Changing a minibinder against a MerR family regulatory protein

The target was a MerR family regulatory protein from Candidatus Kryptonia, possibly just one domain of it.

Target sequence: MIYYIKDLALRLGVSRVTIINWEKRGFLKKPKRDKNNRRIYTDDDIREILSLVRETDYFKNLKKYRRNKKSNQTG

Starting binder sequence: GLSELSKEELEELISITVHSVLDEFERLNPKVFSDGGPEGEQDRFVEALDKKLKAFEAAVRAGAYDDEAAMKAAAMALLN

Folding the sequences together gives this model.
Amino acid sequence: MIYYIKDLALRLGVSRVTIINWEKRGFLKKPKRDKNNRRIYTDDDIREILSLVRETDYFKNLKKYRRNKKSNQTG
Amino acid sequence: GLSELSKEELEELISITVHSVLDEFERLNPKVFSDGGPEGEQDRFVEALDKKLKAFEAAVRAGAYDDEAAMKAAAMALLN
């Protein structure tokens, strides 16, 4: 199954701008692109990114930001 | 004031504020960041904003802002 950045953003609870920013800062690997230069993600890509966000200290503050949007999680 | 925060607390505040700026940037530029939007423009727009964000983050760490309100106002001003 092929997903687009909108689908990843929805699952992470962040904007696509945030995801692009993470990519440019080197926190996420660059994804494959389709013929229209759109970022594409497989199910495995989505799963890997979600796991990475959970494990990396840079992303720990994302959990706190998402809590302000009503997701309660403490480390 | 911001000078009262631990380093960890300051980094948390910076990160939350940066995420708010990124979310607002998308909201303010819907033609660029739509599904059918030009992908090269999205990359250029985010790259330009990230330069400003890095400078803002450095300024916060250097103590440029006395309180959270001043810091957040400066952060949102990056979008102008």

All structures and effects described here were computed, with each design judged at its predicted interface, and none was measured.

The first mutant was D35F. The binder's Asp35, in a loop, lay against the target's Lys6 and formed a salt bridge with its Arg16. Our model estimated that D35F did not appreciably change binding. The phenylalanine only grazed Arg16, so the salt bridge appeared to be dispensable, and the change was not kept.

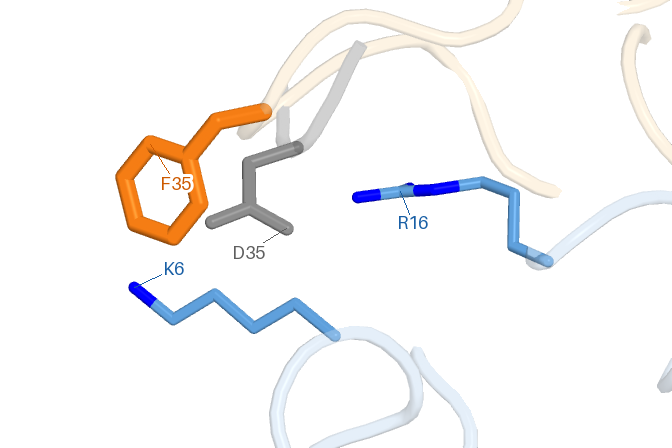
D35F beside the target's Lys6 and Arg16, with the old side chain in gray, the new one in orange and target residues in blue. The close-ups each come from a single predicted structure, whose polar contacts are dashed; the discussion ignores those that don't recur across predictions.

K54S shortened a lysine on the binder's second helix that rested against the target's Arg25. The predicted outcome was no real change in binding. Serine hardly reached Arg25, while the binder's Glu26 gained a hydrogen bond to the backbone of the target's Val17. The lysine's contact probably contributed little.

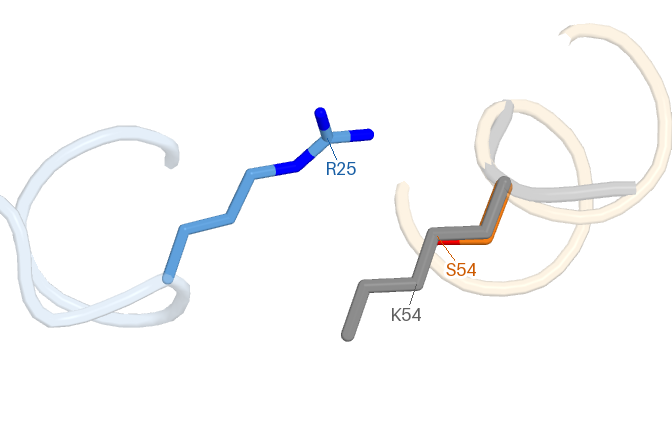
K54S near the target's Arg25.

D43S replaced an aspartate on the second helix that formed salt bridges with the target's Lys24, Arg33 and Arg39. The modelled outcome for binding was a decline. Serine kept only a hydrogen bond to Arg39, although the binder's Glu39 picked up a salt bridge with Arg33. A neutral hydroxyl was probably a poor substitute for a negative charge amid this basic cluster, and Asp43 stayed.

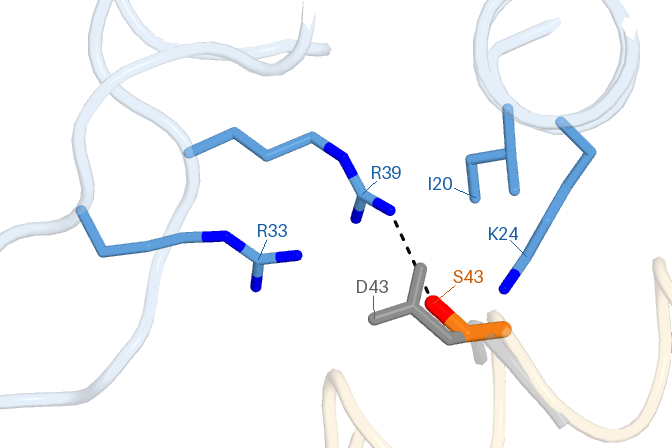
D43S with the target's Ile20, Lys24, Arg33 and Arg39.

E57K reversed the charge of a glutamate, further along the same helix, that paired with the target's Arg25. When introduced into this binder, it was predicted to impair binding. The lysine put a positive charge next to Arg25, which also lost its salt bridge with the binder's Asp50 and its contact with Lys54. Losing the attraction to this arginine was the likely cost, perhaps compounded by repulsion.

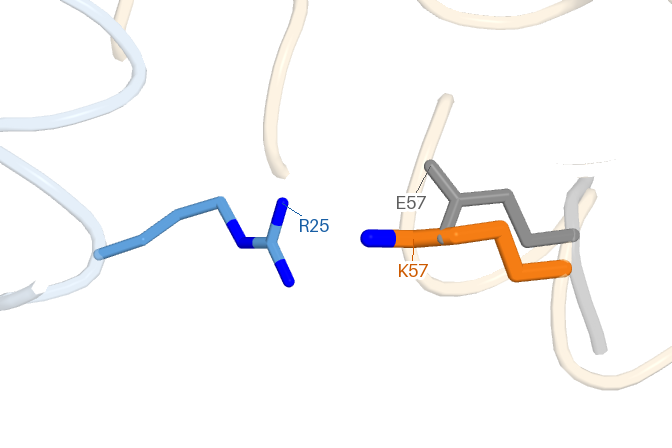
E57K facing the target's Arg25.

D50E lengthened a second-helix aspartate that hydrogen-bonded to the target's Asn21 and made a salt bridge with its Arg25. This mutant and the best design so far were predicted to bind about equally. Glutamate lay against the target's Lys24 and Arg25 without either of those polar bonds, and the binder's Glu47 lost contact with Lys24. Keeping a negative charge near the basic residues may have been enough.

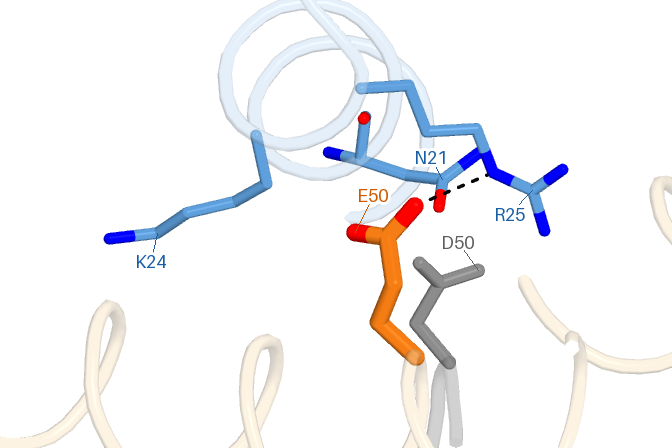
D50E with the target's Asn21, Lys24 and Arg25.

K54T returned to the binder lysine that leaned on the target's Arg25. With threonine there, the binder was expected to grip the target about as well as before. Like serine, threonine scarcely touched Arg25, again suggesting that this position did not need a long side chain. The starting sequence remained the best design so far.

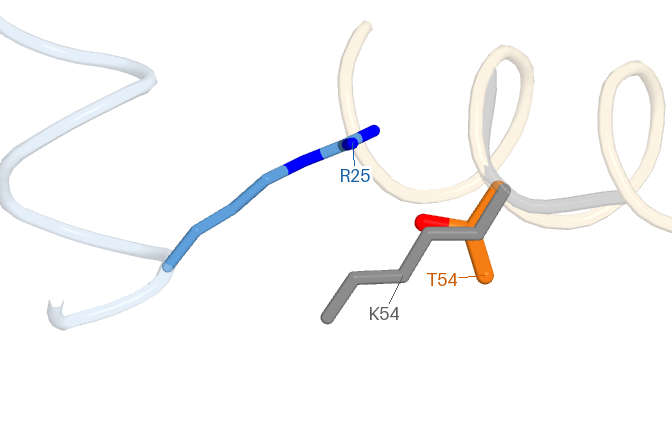
K54T near the target's Arg25.

H19Y changed a histidine on the binder's first helix that touched the target's Tyr65. Our model estimated that it boosted binding. Tyr19 kept that contact and also reached the target's Thr18, Trp22 and Leu62. The larger aromatic ring probably covered this mostly hydrophobic patch more completely, shielding it from water. H19Y was carried forward in the new best design so far.

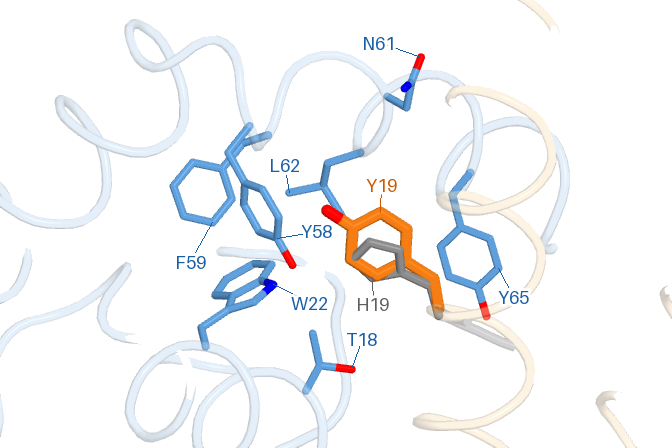
H19Y among the target's Thr18, Trp22, Tyr58, Phe59, Asn61, Leu62 and Tyr65.

Y19N put a small polar residue in place of that tyrosine, which sat against the target's Thr18, Trp22, Leu62 and Tyr65. The computed outcome was a loss of binding. Asparagine touched only Tyr65, as histidine had, and presumably left the rest of the patch uncovered. Tyr19 was retained.

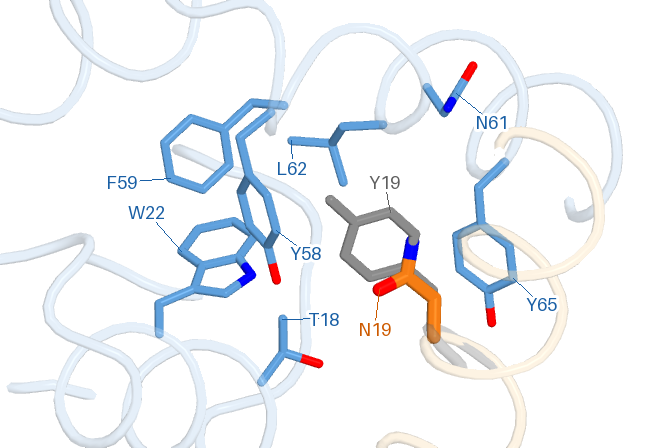
Y19N among the target's Thr18, Trp22, Tyr58, Phe59, Asn61, Leu62 and Tyr65.

F56W enlarged a phenylalanine on the second helix that had no consistent contact with the target. The predicted result for binding was essentially no change. Tryptophan made no lasting contact either, so the extra ring surface apparently had nothing on the target to engage. Elsewhere, the binder's Asp43 came near the like-charged Glu23 of the target, without evident cost.

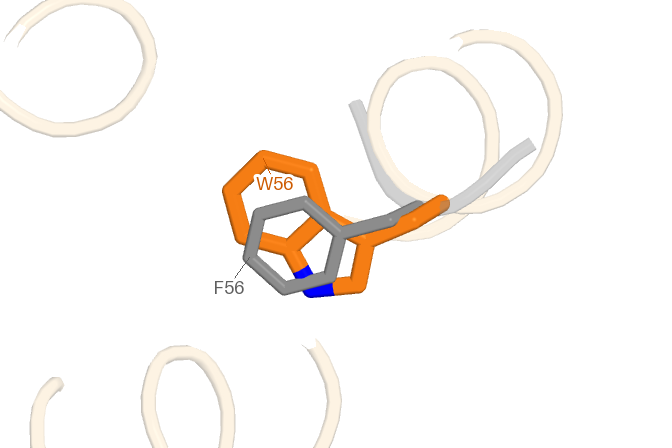
F56W, with no target residue near enough to be drawn.

L22M exchanged a first-helix leucine that nestled against the target's Val17, Thr18 and Asn21. In the model, this had no real effect on binding. Methionine touched the same residues, suggesting that another nonpolar side chain of similar size could do the same job. Leu22 stayed.

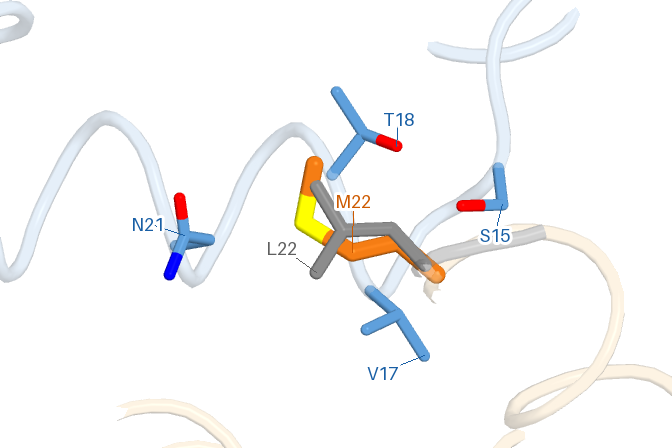
L22M with the target's Ser15, Val17, Thr18 and Asn21.

Y19I placed a branched aliphatic residue where the binder's tyrosine met the target's Thr18, Trp22, Leu62 and Tyr65. The mutant was predicted to bind more weakly than the best design so far. Isoleucine touched Thr18 and Tyr65 but missed Trp22 and Leu62, and the binder's Asp23 lost a salt bridge with the target's Lys69. Hydrophobicity alone seemed insufficient, since histidine, asparagine and isoleucine all lacked the reach of tyrosine.

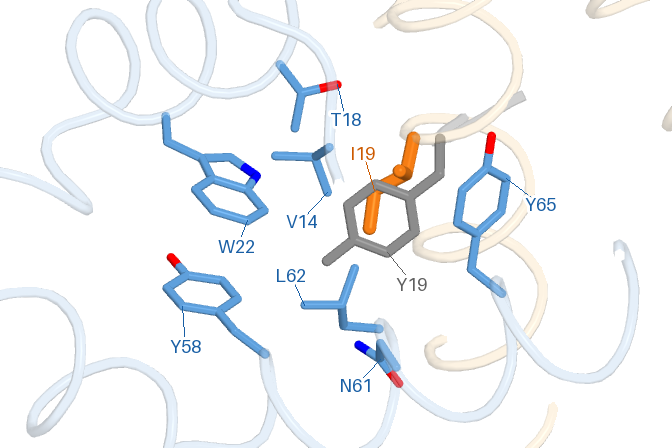
Y19I among the target's Val14, Thr18, Trp22, Tyr58, Asn61, Leu62 and Tyr65.

E11I replaced a first-helix glutamate that only brushed the target's Asn61. With this change, the binder's predicted grip was about the same. Isoleucine remained just as marginal to Asn61, probably too far from the target for its nonpolar surface to matter.

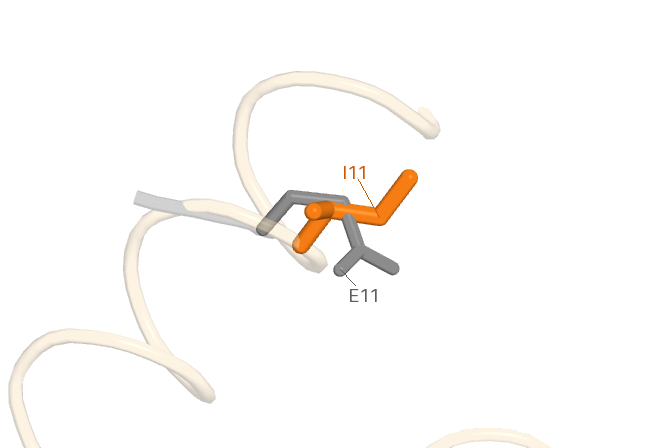
E11I, with no target residue within drawing range.

E57L put a nonpolar side chain in place of the binder glutamate that paired with the target's Arg25. Our model estimated that it diminished binding. Leucine could form no salt bridge and made only glancing contact with the arginine. Because both a neutral and a positive replacement fared worse, the negative charge itself probably mattered, and Glu57 was kept.

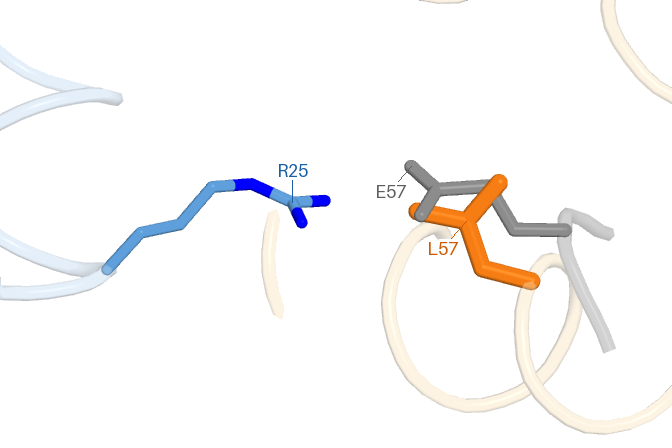
E57L facing the target's Arg25.

E12Q removed the charge from a first-helix glutamate that touched the target's Asn61 and formed a salt bridge with its Lys64. The computed outcome was no meaningful change in binding. Glutamine still lay against both residues and hydrogen-bonded to each, which may have made up for the lost charge pair. The H19Y mutant remained the best design so far.

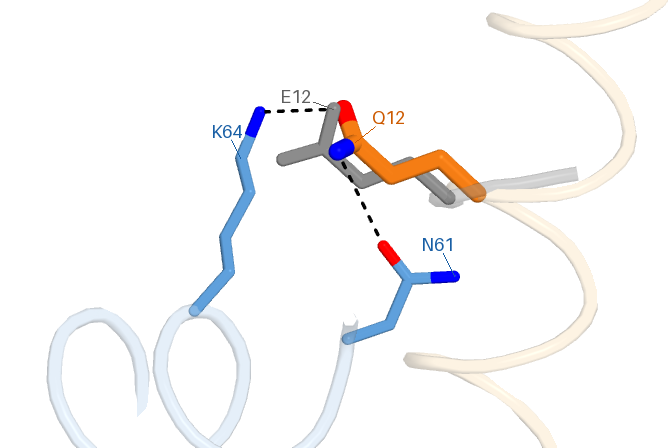
E12Q with the target's Asn61 and Lys64.

I16L moved the branch point of a first-helix side chain that rested on the target's Lys64 and Tyr65. The predicted outcome for binding was an improvement. Leucine touched the same residues, so the contacts did not explain the gain. It may have fitted them more snugly, or helped because leucine generally suits a helix better than isoleucine does. I16L joined H19Y in the best design so far.

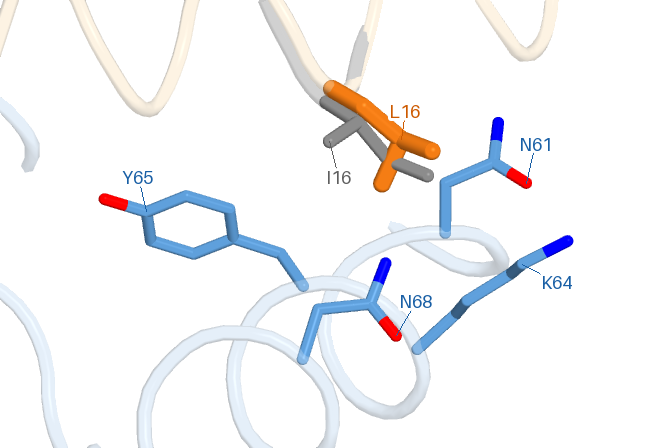
I16L with the target's Asn61, Lys64, Tyr65 and Asn68.

L22D introduced a charge where the binder's leucine lay against the target's Val17, Thr18 and Asn21. In this binder, the change was computed to impair binding. Aspartate touched Val17 and hydrogen-bonded to Thr18 but no longer reached Asn21, and the binder's Asp43 lost its salt bridge with the target's Lys24. Given that methionine was tolerated, the likely problem was taking a short, charged group out of water and into a site suited to nonpolar packing.

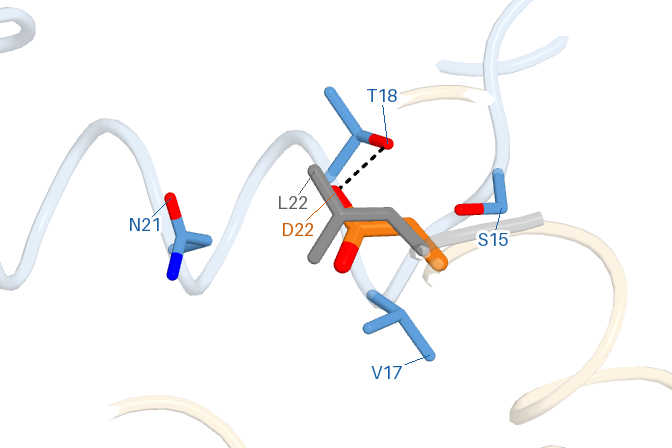
L22D with the target's Ser15, Val17, Thr18 and Asn21.

E39N shortened and neutralized a second-helix glutamate that lay against Asn37 and Arg38 in a target loop. The mutant and the best design so far were expected to bind about the same. Asparagine kept those contacts and added a hydrogen bond to the backbone of the target's Asn36. Neither the charge nor the new bond seemed to count for much, and the change was not adopted.

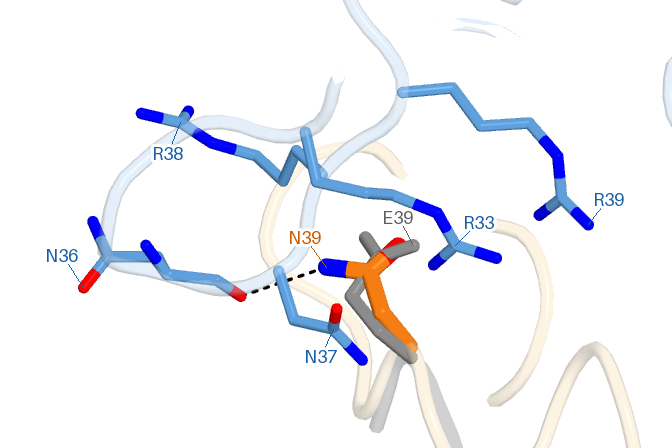
E39N beside the target's Arg33, Asn36, Asn37, Arg38 and Arg39.

L53W enlarged a second-helix leucine that only skimmed the target's Asn21 and Arg25. With tryptophan there, the binder was predicted to grip the target far worse. The new ring hardly touched Arg25, and the binder's Asp50 and Lys54 both stopped packing against that arginine. On the first helix, Leu16 and Tyr19 gained contact with the target's Asn61. The bulky ring may have disturbed how the helices sat on the target, although these shifts did not fully explain so large a loss. Leu53 stayed.

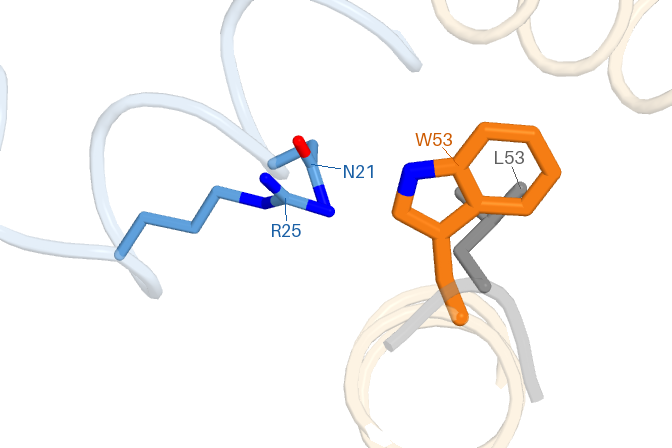
L53W with the target's Asn21 and Arg25.

E39K reversed the charge of the binder glutamate beside the target's Asn37 and Arg38. Our model estimated that it left binding about unchanged. Lysine made no stable contact with the target, and the binder's Asp35 lost its salt bridge with the target's Lys6. Together with E39N, this suggested that position 39 contributed little, despite the arginines nearby.

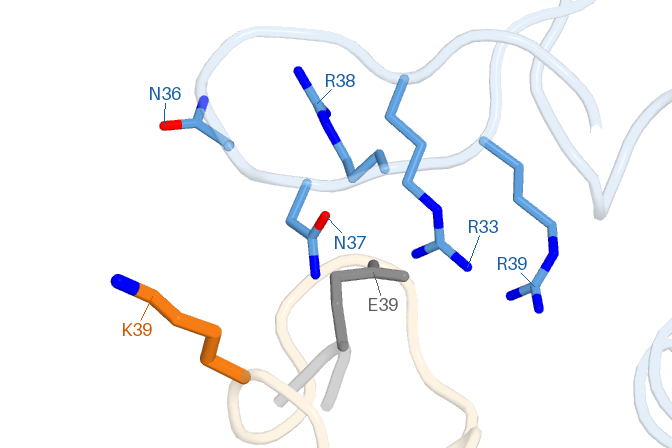
E39K beside the target's Arg33, Asn36, Asn37, Arg38 and Arg39.

The best design overall was I16L/H19Y. It was predicted to bind far better than the starting design, and its interface was modelled with confidence.

Final binder sequence: GLSELSKEELEELISLTVYSVLDEFERLNPKVFSDGGPEGEQDRFVEALDKKLKAFEAAVRAGAYDDEAAMKAAAMALLN

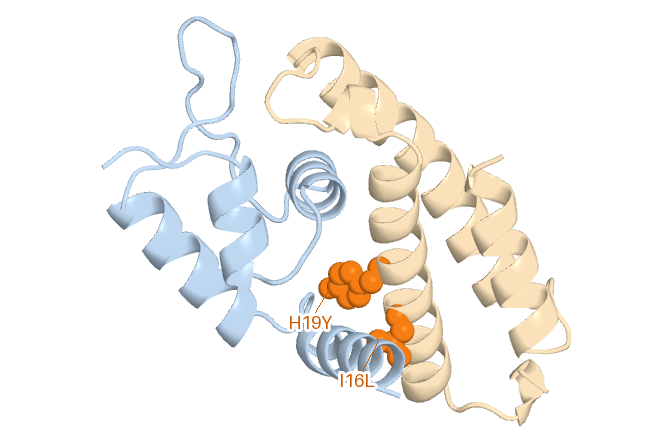
The whole final complex, with the target in pale blue, the binder in pale orange and the side chains changed from the start as orange spheres.

The predictions favored a binder that combined nonpolar packing from its first helix with well-placed acids on its second. On the first helix, position 19 did best with tyrosine, a large aromatic residue able to span the target's Thr18, Trp22, Leu62 and Tyr65. Position 16 favored leucine over isoleucine against the target's Lys64 and Tyr65, and position 22 suited leucine or methionine against its Val17, Thr18 and Asn21. On the second helix, the predictions favored keeping Asp43 amid the target's Lys24, Arg33 and Arg39, and Glu57 opposite its Arg25, while either acid served at position 50.

The binder's Asp23, Phe25, Glu26, Phe33 and Val46 also lined the modelled interface, mainly around the target's Ser15, Arg16 and Val17, but were never varied, so their preferences remained untested. Binder positions 11, 12, 35, 39, 54 and 56 tolerated the changes tried without benefiting, which showed that not every salt bridge or contact mattered equally. The predictions argued against smaller side chains at position 19, aspartate at 22, removing the negative charge at 43 or 57 and, most strongly, the bulk of tryptophan at 53.